# Nanobody design against elongation factor P

The target is elongation factor P from Paramagnetospirillum magneticum, a bacterial protein that helps ribosomes translate runs of proline. The site in question is a patch of beta strands and adjoining loops.

Target sequence: MKINANLIRPGNILEHNGRQYAVLKTQIVQPGKGGAFITVEMRDIRTGNKTNERWRTADTIEKCNVEAKECTFLFKDDSNMTFMDSESFEQFTMPNDTLGDTIGFLQDGMVVEVDFVEGSPVSITLPEKVVMKVVEADPVVKGQTASSSYKPAKLENGMKILVPPFLEEGEVIIVNTTDCSYVERFKG

Starting nanobody: EVQVVESGGGLVQPGGSLRLSCAASGFTSSSGIMSIGWYRQAPGNQHERVAIISSSGSTKYPDSVKGRFTISRDNAKNTGYLQMNSLKSEDTAVYYCATMIMRSANYAKLYWGQGTQVTVSS

Folding the sequences together gives this model.
Amino acid sequence: MKINANLIRPGNILEHNGRQYAVLKTQIVQPGKGGAFITVEMRDIRTGNKTNERWRTADTIEKCNVEAKECTFLFKDDSNMTFMDSESFEQFTMPNDTLGDTIGFLQDGMVVEVDFVEGSPVSITLPEKVVMKVVEADPVVKGQTASSSYKPAKLENGMKILVPPFLEEGEVIIVNTTDCSYVERFKG
Amino acid sequence: EVQVVESGGGLVQPGGSLRLSCAASGFTSSSGIMSIGWYRQAPGNQHERVAIISSSGSTKYPDSVKGRFTISRDNAKNTGYLQMNSLKSEDTAVYYCATMIMRSANYAKLYWGQGTQVTVSS
């Protein structure tokens, strides 16, 4: 979709020089003569590299179509995750490094949100909260309070997080996937 | 256990109508059914999707049945329907319901029914 450059906003995805960029910051500059222009700081969505561009406010640029879809995780191998579009039942793959360290939260059948840019999947949002079993935690220490010192614990996926001192090995808990934090015990 | 059961198949003359039902049960998720699809398979052929309806009610059909088949759903009954009108001999097949069912708050799985025979002949 073509738009005038003065309409560029943070969060837009732009097509520029065969690459797709997420807009981070914009600033309109009006130099007394020569007309206004917009400066745009943006990040290549594939490489993460930042770049800066300048356009006249009336210049036409390409804004990408972005569509979020609910998808179901099926399985992964050493290189790729396989998902199914939960509405169309069509399958597709994404590289494991799209999730990086958070790939450890994936479980069979998990529903995730996948962003598609111009029909290609580019990013995954995990559920905010997931259920995990604690497989290692230091014993409960007499005299400690729930808020005085969190202790390390190891989850069933191998991740280490901080938990309240009362939490024991073998307990099932809810974890926030955004910041890898303990939320509460799982009540079943 | 989760079950998906089709019904409503049978023998019908060309130009006739049938209504298939797809009833899902055995799940406790508050959101229940996400999407329902109808597929068919005639002898010697691969599965063909003939209708799909999303959780929002959006529908899709291939050209071979568009205008003749209508998918719908009753979320209160966890049931999908396929209304088949103006049936032709080439519609003869076993019809299968495929249902994406939310097993828990963040987990879903696709379930298939056992199939119901539709035969269109004079």
């Amino acid at each position: 979709m073509k738009i005038n450059a003065n309409l560029i906003r943070p969060g837009n995805i732009l097509e520029h020089n065969g690459r797709q960029y997420a807009v981070l910051k914009t600033q309109i500059v009006q130099p007394g003569k020569g007309g206004a222009f917009i400066t745009v700081e943006m990040r290549d969505i594939r490489t993460g590299n930042k770049t800066n561009e300048r356009w006249r406010t009336a210049d036409t640029i390409e804004k990408c179509n972005v569509e979020a879809k609910e998808c179901t995780f099926l399985f992964k191998d050493d290189s790729n995750m396989t998902f199914m579009d939960s509405e169309s039942f069509e399958q597709f793959t994404m590289p494991n490094d799209t999730l990086g360290d958070t790939i450890g939260f994936l479980q069979d059948g998990m529903v995730v949100e996948v962003d598609f840019v111009e029909g290609s999947p580019v990013s995954i949002t995990l559920p905010e909260k997931v259920v995990m079993k604690v497989v290692e935690a230091d014993p409960v220490v007499k005299g400690q309070t729930a808020s005085s010192s969190y202790k390390p614990a190891k989850l069933e996926n191998g991740m280490k997080i901080l938990v309240p001192p009362f939490l024991e090995e073998g307990e099932v808990i809810i974890v926030n996937t955004t910041d890898c934090s303990y939320v509460e015990r799982f009540k079943g | 256990e989760v079950q998906v059961v089709e019904s409503g198949g049978g023998l019908v003359q060309p130009g006739g109508s049938l209504r298939l039902s797809c009833a899902a049960s055995g799940f406790t998720s508050s959101s229940g059914i996400m999407s329902i699809g109808w597929y068919r398979q005639a002898p010697g052929n691969q599965h063909e999707r003939v209708a799909i309806i999303s959780s929002s009610g959006s529908t899709k059909y291939p050209d071979s049945v568009k205008g003749r088949f209508t998918i719908s759903r009753d979320n209160a009954k966890n049931t999908g329907y396929l209304q088949m009108n103006s049936l032709k001999s080439e519609d003869t097949a076993v019809y299968y319901c495929a249902t994406m069912i939310m097993r828990s708050a963040n987990y879903a799985k696709l379930y298939w029914g056992q199939g119901t025979q539709v035969t269109v002949s004079s």

All structures and binding effects described here are computed predictions, and experiments might show something different. Residues are numbered sequentially along each chain, not by an antibody scheme.

In the starting complex, target Phe89 is surrounded by side chains from the binder's framework and all three of its binding loops (CDRs). Beside it, target Met84 meets binder Met100 and Leu110, while the target's Ser86–Ser88 loop faces CDR1, CDR2 and framework Arg49. CDR3 also runs along target Gly109–Val111, making hydrogen bonds from backbone to backbone. Each candidate below is made from, and compared with, the incumbent: the best design so far.

## N106I

N106I, in CDR3, is predicted to improve binding and is carried forward. Like the asparagine before it, Ile106 makes a backbone hydrogen bond with target Val111 and rests against target Pro127. The contacts are unchanged, so the gain may come from a nonpolar side chain being a better partner for the proline ring.

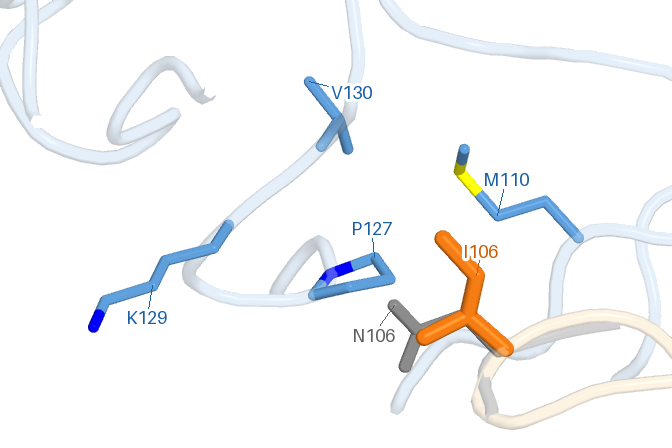
N106I, with the old side chain in gray, the new one in orange, and target Met110, Pro127, Lys129 and Val130 in blue. The close-ups each come from a single predicted structure, whose polar contacts are dashed; a bond that most other predictions lack is treated as absent in the text.

## M100T

The CDR3 mutation M100T is predicted to impair binding severely. Met100 lies across target Met84, Ser86 and Phe89, whereas the threonine candidate cannot be placed reliably on the target. A short, partly polar side chain probably cannot cover this largely hydrophobic surface. Met100 stays.

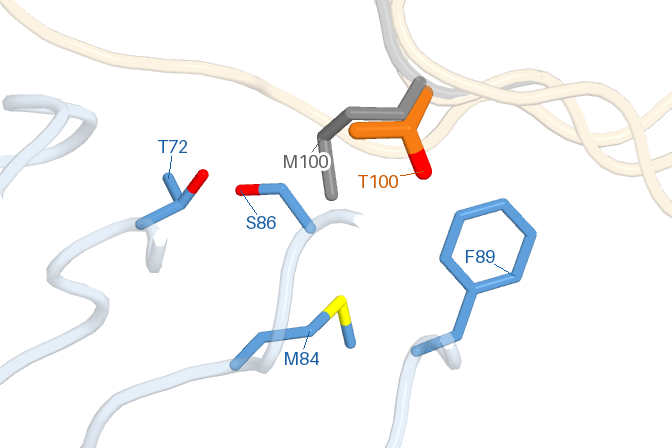
M100T, laid onto the incumbent's pose, with target Thr72, Met84, Ser86 and Phe89.

## S54Y

In CDR2, S54Y is predicted to impair binding greatly and is dropped. Ser54 sits against target Glu87, and with tyrosine no dependable complex emerges. There may be too little room beside this target loop for an aromatic ring.

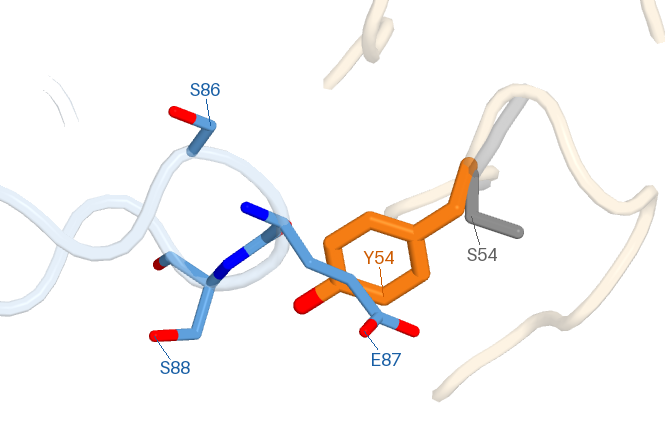
S54Y, laid onto the incumbent's pose, beside target Ser86, Glu87 and Ser88.

## I106Y

Tyrosine at CDR3 position 106, I106Y, is predicted to impair binding sharply. Isoleucine supplies the backbone bond to target Val111 and the contact with target Pro127, while this candidate's placement is uncertain. The ring's shape or its hydroxyl may suit the spot poorly, but the contacts do not settle the cause. Ile106 remains.

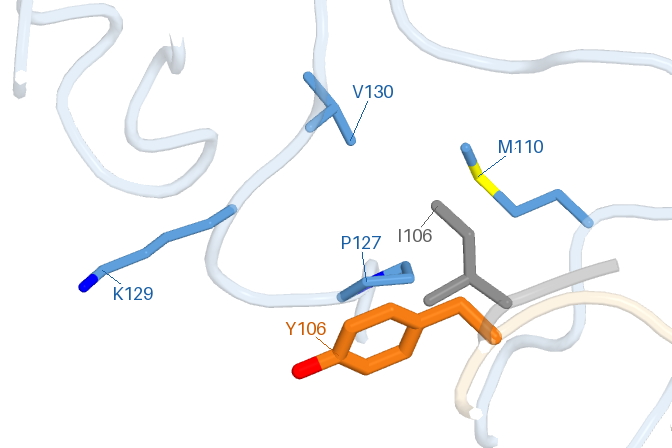
I106Y near target Met110, Pro127, Lys129 and Val130.

## L110A

Shortening a CDR3 leucine with L110A is predicted to impair binding by a wide margin, so the leucine is kept. Binder Leu110 touches both target Met84 and Phe89, and the alanine candidate has no well-defined binding mode. A lone methyl group likely leaves that hydrophobic pair partly uncovered.

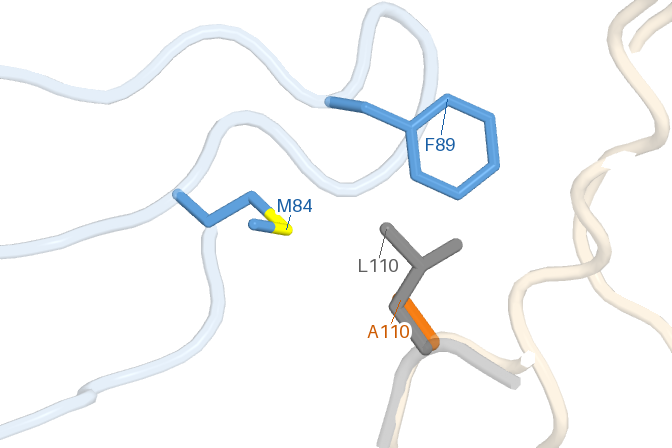
L110A with target Met84 and Phe89.

## I106A

I106A is predicted to impair binding heavily and is set aside. The incumbent's Ile106 meets target Val111 and Pro127, but alanine yields no trustworthy arrangement. Since alanine could in principle make the same backbone bond to Val111, the result suggests that the side chain's fit against Pro127 matters too.

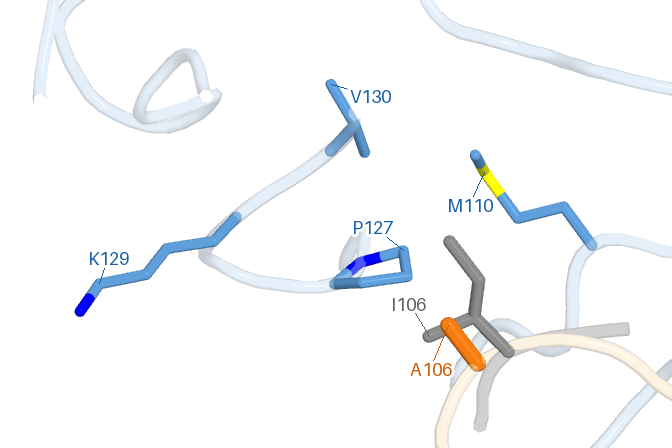
I106A beside target Met110, Pro127, Lys129 and Val130.

## S35N

The CDR1 mutation S35N is predicted to impair binding strongly. In the incumbent, Ser35 hydrogen-bonds to the backbone of target Glu87 and nestles against that residue and target Phe89. With asparagine the complex is poorly defined, perhaps because the larger amide cannot fit where the hydroxyl does. Serine is retained.

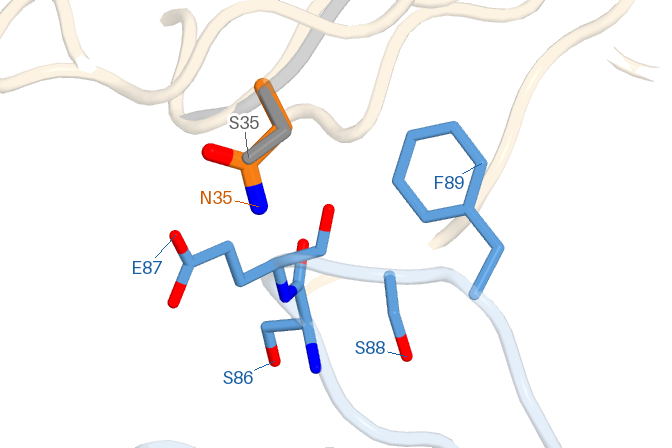
S35N, superimposed on the incumbent's pose, with target Ser86 through Phe89.

## S35D

Aspartate at the same position, S35D, is also predicted to impair binding severely, and the incumbent stands. No credible geometry replaces serine's bond to the target Glu87 backbone and its contact with target Phe89. Aspartate is larger than serine and would bring negative charge close to Glu87, either of which could contribute.

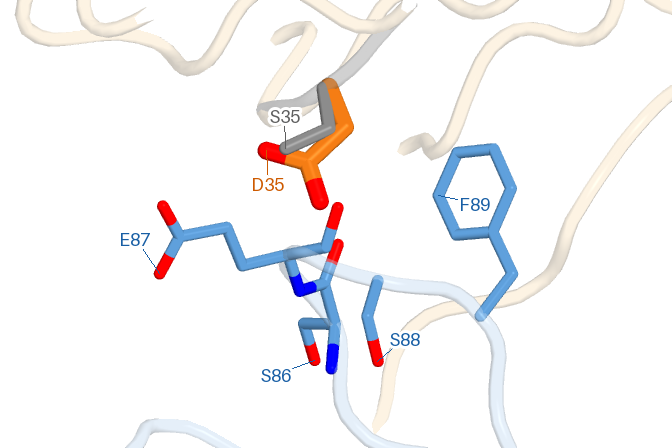
S35D, superimposed on the incumbent's pose, with target Ser86 through Phe89.

## A108Q

A108Q, in CDR3, is predicted to impair binding greatly and is not kept. Binder Ala108 pairs its backbone with that of target Gly109, whereas the glutamine candidate's position is unresolved. Such pairing draws the chains close together, so a long side chain may crowd the neighboring target surface.

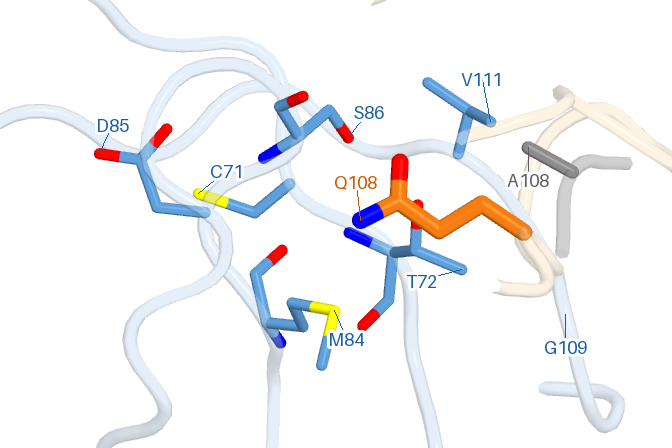
A108Q, laid onto the incumbent's pose, among target residues including Thr72, Met84, Gly109 and Val111.

## Y107F

Removing a hydroxyl from CDR3 with Y107F is predicted to improve binding, and this candidate becomes the incumbent. Binder Tyr107 hydrogen-bonds to target Gln107 and lies against target Gln107, Gly109 and Met110. Phenylalanine gives up the bond but keeps the packing, which suggests that the ring is the useful part. A hydrogen bond at an interface does not always repay the cost of taking its polar groups out of water.

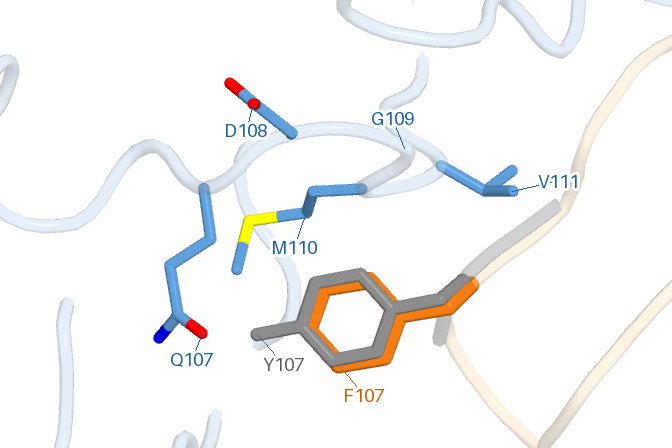
Y107F along the target stretch from Gln107 to Val111.

## F107V

F107V is predicted to impair binding, so phenylalanine stays. Where the ring spans target Gln107, Gly109 and Met110, valine reaches only Gly109. Both side chains are nonpolar, so the difference probably lies in how much surface the broad, flat ring covers.

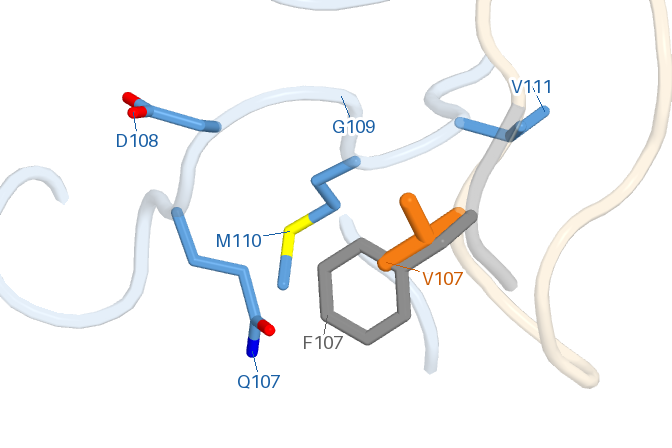
F107V along the target stretch from Gln107 to Val111.

## I52Q

The CDR2 mutation I52Q is predicted to impair binding sharply and is discarded. Ile52 leans on target Ser88 and Phe89, and glutamine leaves the binder without a reliable placement. A flexible polar amide is likely a poor substitute for branched hydrocarbon next to the Phe89 ring.

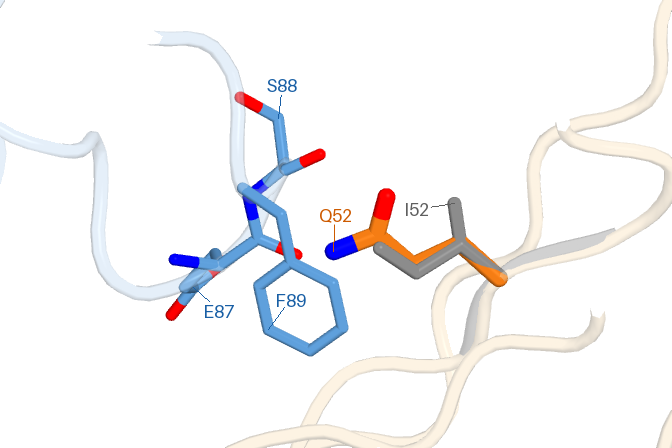
I52Q, overlaid on the incumbent's pose, with target Glu87, Ser88 and Phe89.

## A98L

At the base of CDR3, A98L is predicted to impair binding heavily. Ala98 only grazes target Phe89, yet the larger leucine makes no consistent contact with the target at all. Binder Ser35 also loses its hydrogen bond to the target Glu87 backbone. The added bulk seems to disturb the surrounding fit, so a light contact need not mean there is space to fill. Ala98 is kept.

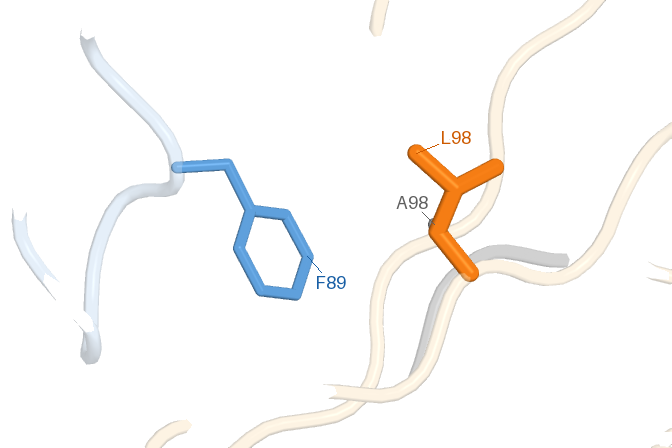
A98L with target Phe89.

## M34R

M34R, in CDR1, is predicted to improve binding and joins N106I/Y107F in the incumbent. Met34 touches only target Ser86. Arginine keeps that contact, extends to target Glu70 and Glu87, and forms a salt bridge with Glu70. Elsewhere, target Glu87 gains hydrogen bonds from binder Ser35 and from both the backbone and side chain of binder Ser55. A long, positively charged side chain plausibly suits this acidic patch, though the salt bridge's share cannot be separated from that of the new hydrogen bonds.

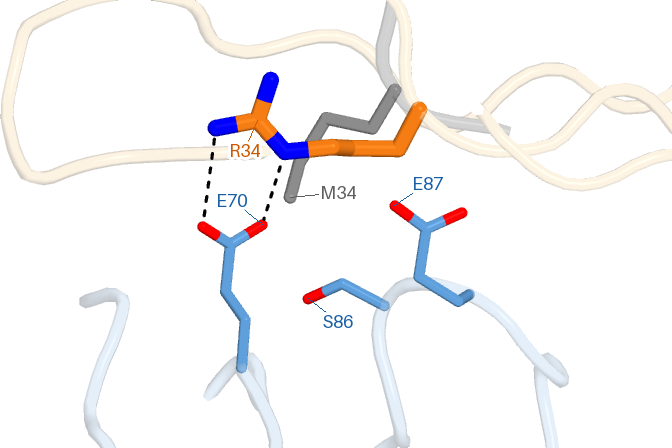
M34R with target Glu70, Ser86 and Glu87.

## M100L

M100L is predicted to leave binding essentially unchanged, and the incumbent keeps methionine. Leucine covers the same target Met84, Ser86 and Phe89, suggesting that another sizeable nonpolar side chain can serve where threonine does not.

Other contacts shift with no clear net effect. Binder Arg49 gains a salt bridge to target Glu90, and binder Ser54 comes against target Glu87. Binder Ser35 trades its bond with the Glu87 side chain for one with the target Ser86 backbone, while binder Arg34 loses touch with Ser86 and Glu87.

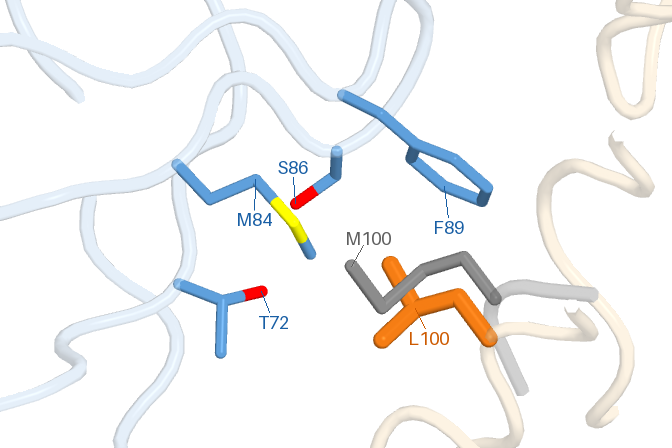
M100L with target Thr72, Met84, Ser86 and Phe89.

## R34F

Replacing the CDR1 arginine through R34F is predicted to impair binding. Phenylalanine still touches target Glu70, Ser86 and Glu87, but it cannot form the salt bridge to Glu70. This supports the inference that charge matters here beyond simply reaching the acidic residues. Arg34 stays.

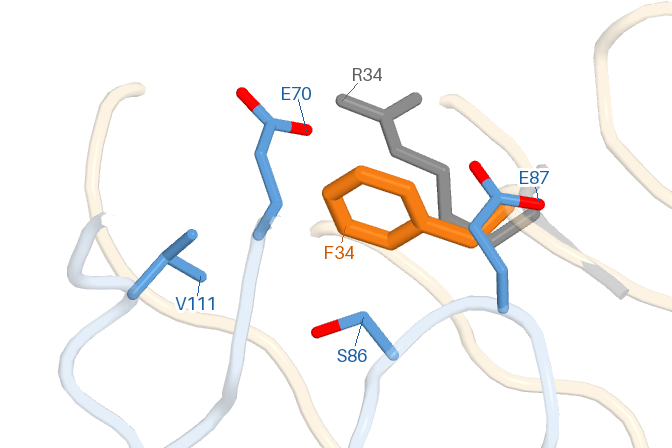
R34F with target Glu70, Ser86 and Glu87.

## I106W

I106W is predicted to impair binding and is not adopted. Tryptophan preserves both the backbone bond to target Val111 and the contact with target Pro127, so the contacts do not explain the loss. Its penalty is milder than that of the smaller tyrosine, albeit against a later incumbent, which argues against a simple size rule. Isoleucine's particular shape may be what suits this position.

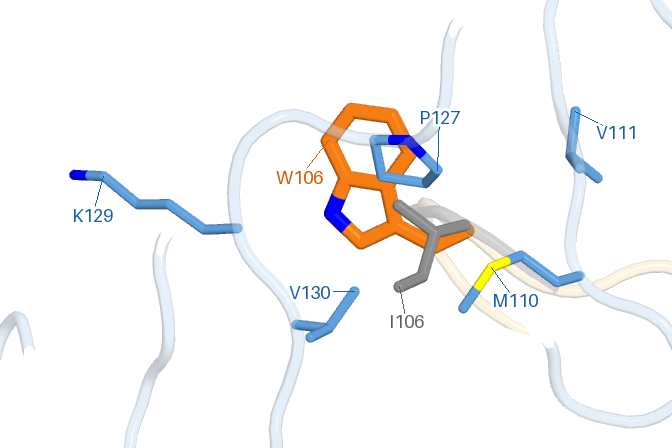
I106W with target Met110, Val111, Pro127, Lys129 and Val130.

## The resulting design: M34R/N106I/Y107F

The best design overall carries M34R/N106I/Y107F. Together these mutations are predicted to improve binding greatly over the starting nanobody, and the interface is modelled with confidence.

Final sequence: EVQVVESGGGLVQPGGSLRLSCAASGFTSSSGIRSIGWYRQAPGNQHERVAIISSSGSTKYPDSVKGRFTISRDNAKNTGYLQMNSLKSEDTAVYYCATMIMRSAIFAKLYWGQGTQVTVSS

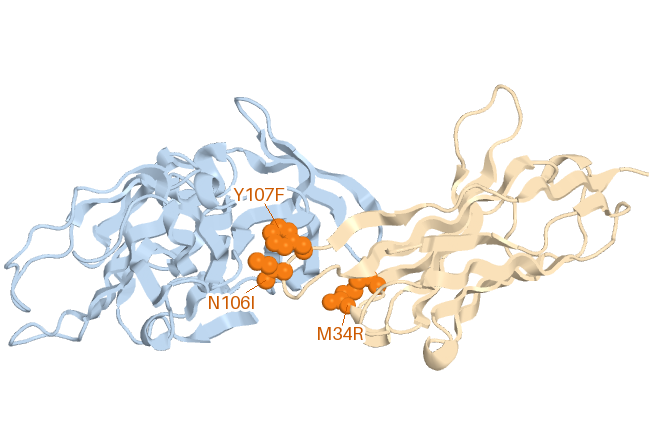
The whole final complex, with the target in pale blue, the binder in pale orange and the side chains of M34R/N106I/Y107F as orange spheres.

## What this target wants from a binder

The predictions favor a hydrophobic cover over target Phe89 and Met84, built from binder Ile52, Leu110 and either methionine or leucine at position 100. In the binder's framework, Tyr39 also meets Phe89 and Arg49 bonds to the target Ser88 backbone, though no candidate varies either.

Along target Gly109–Val111, they favor backbone pairing through binder positions 106 and 108, backed by nonpolar side chains that fit closely. That means isoleucine at 106 against target Pro127, phenylalanine at 107 across target Gln107, Gly109 and Met110, and a small alanine at 108. Near target Glu70 and Glu87, the preference turns polar, with arginine at binder position 34 supplying positive charge and binder Ser35 and Ser55 supplying hydrogen bonds.

On the binder, the predictions argue against adding bulk at Ser35, Ser54, Ala98 or Ala108, and against short replacements at positions 100, 106, 107 or 110. They also disfavor a polar amide at 52, tyrosine or tryptophan at 106, and giving up the charge at 34. Most of these positions are sampled with only one or two alternatives, so other side chains may still fit.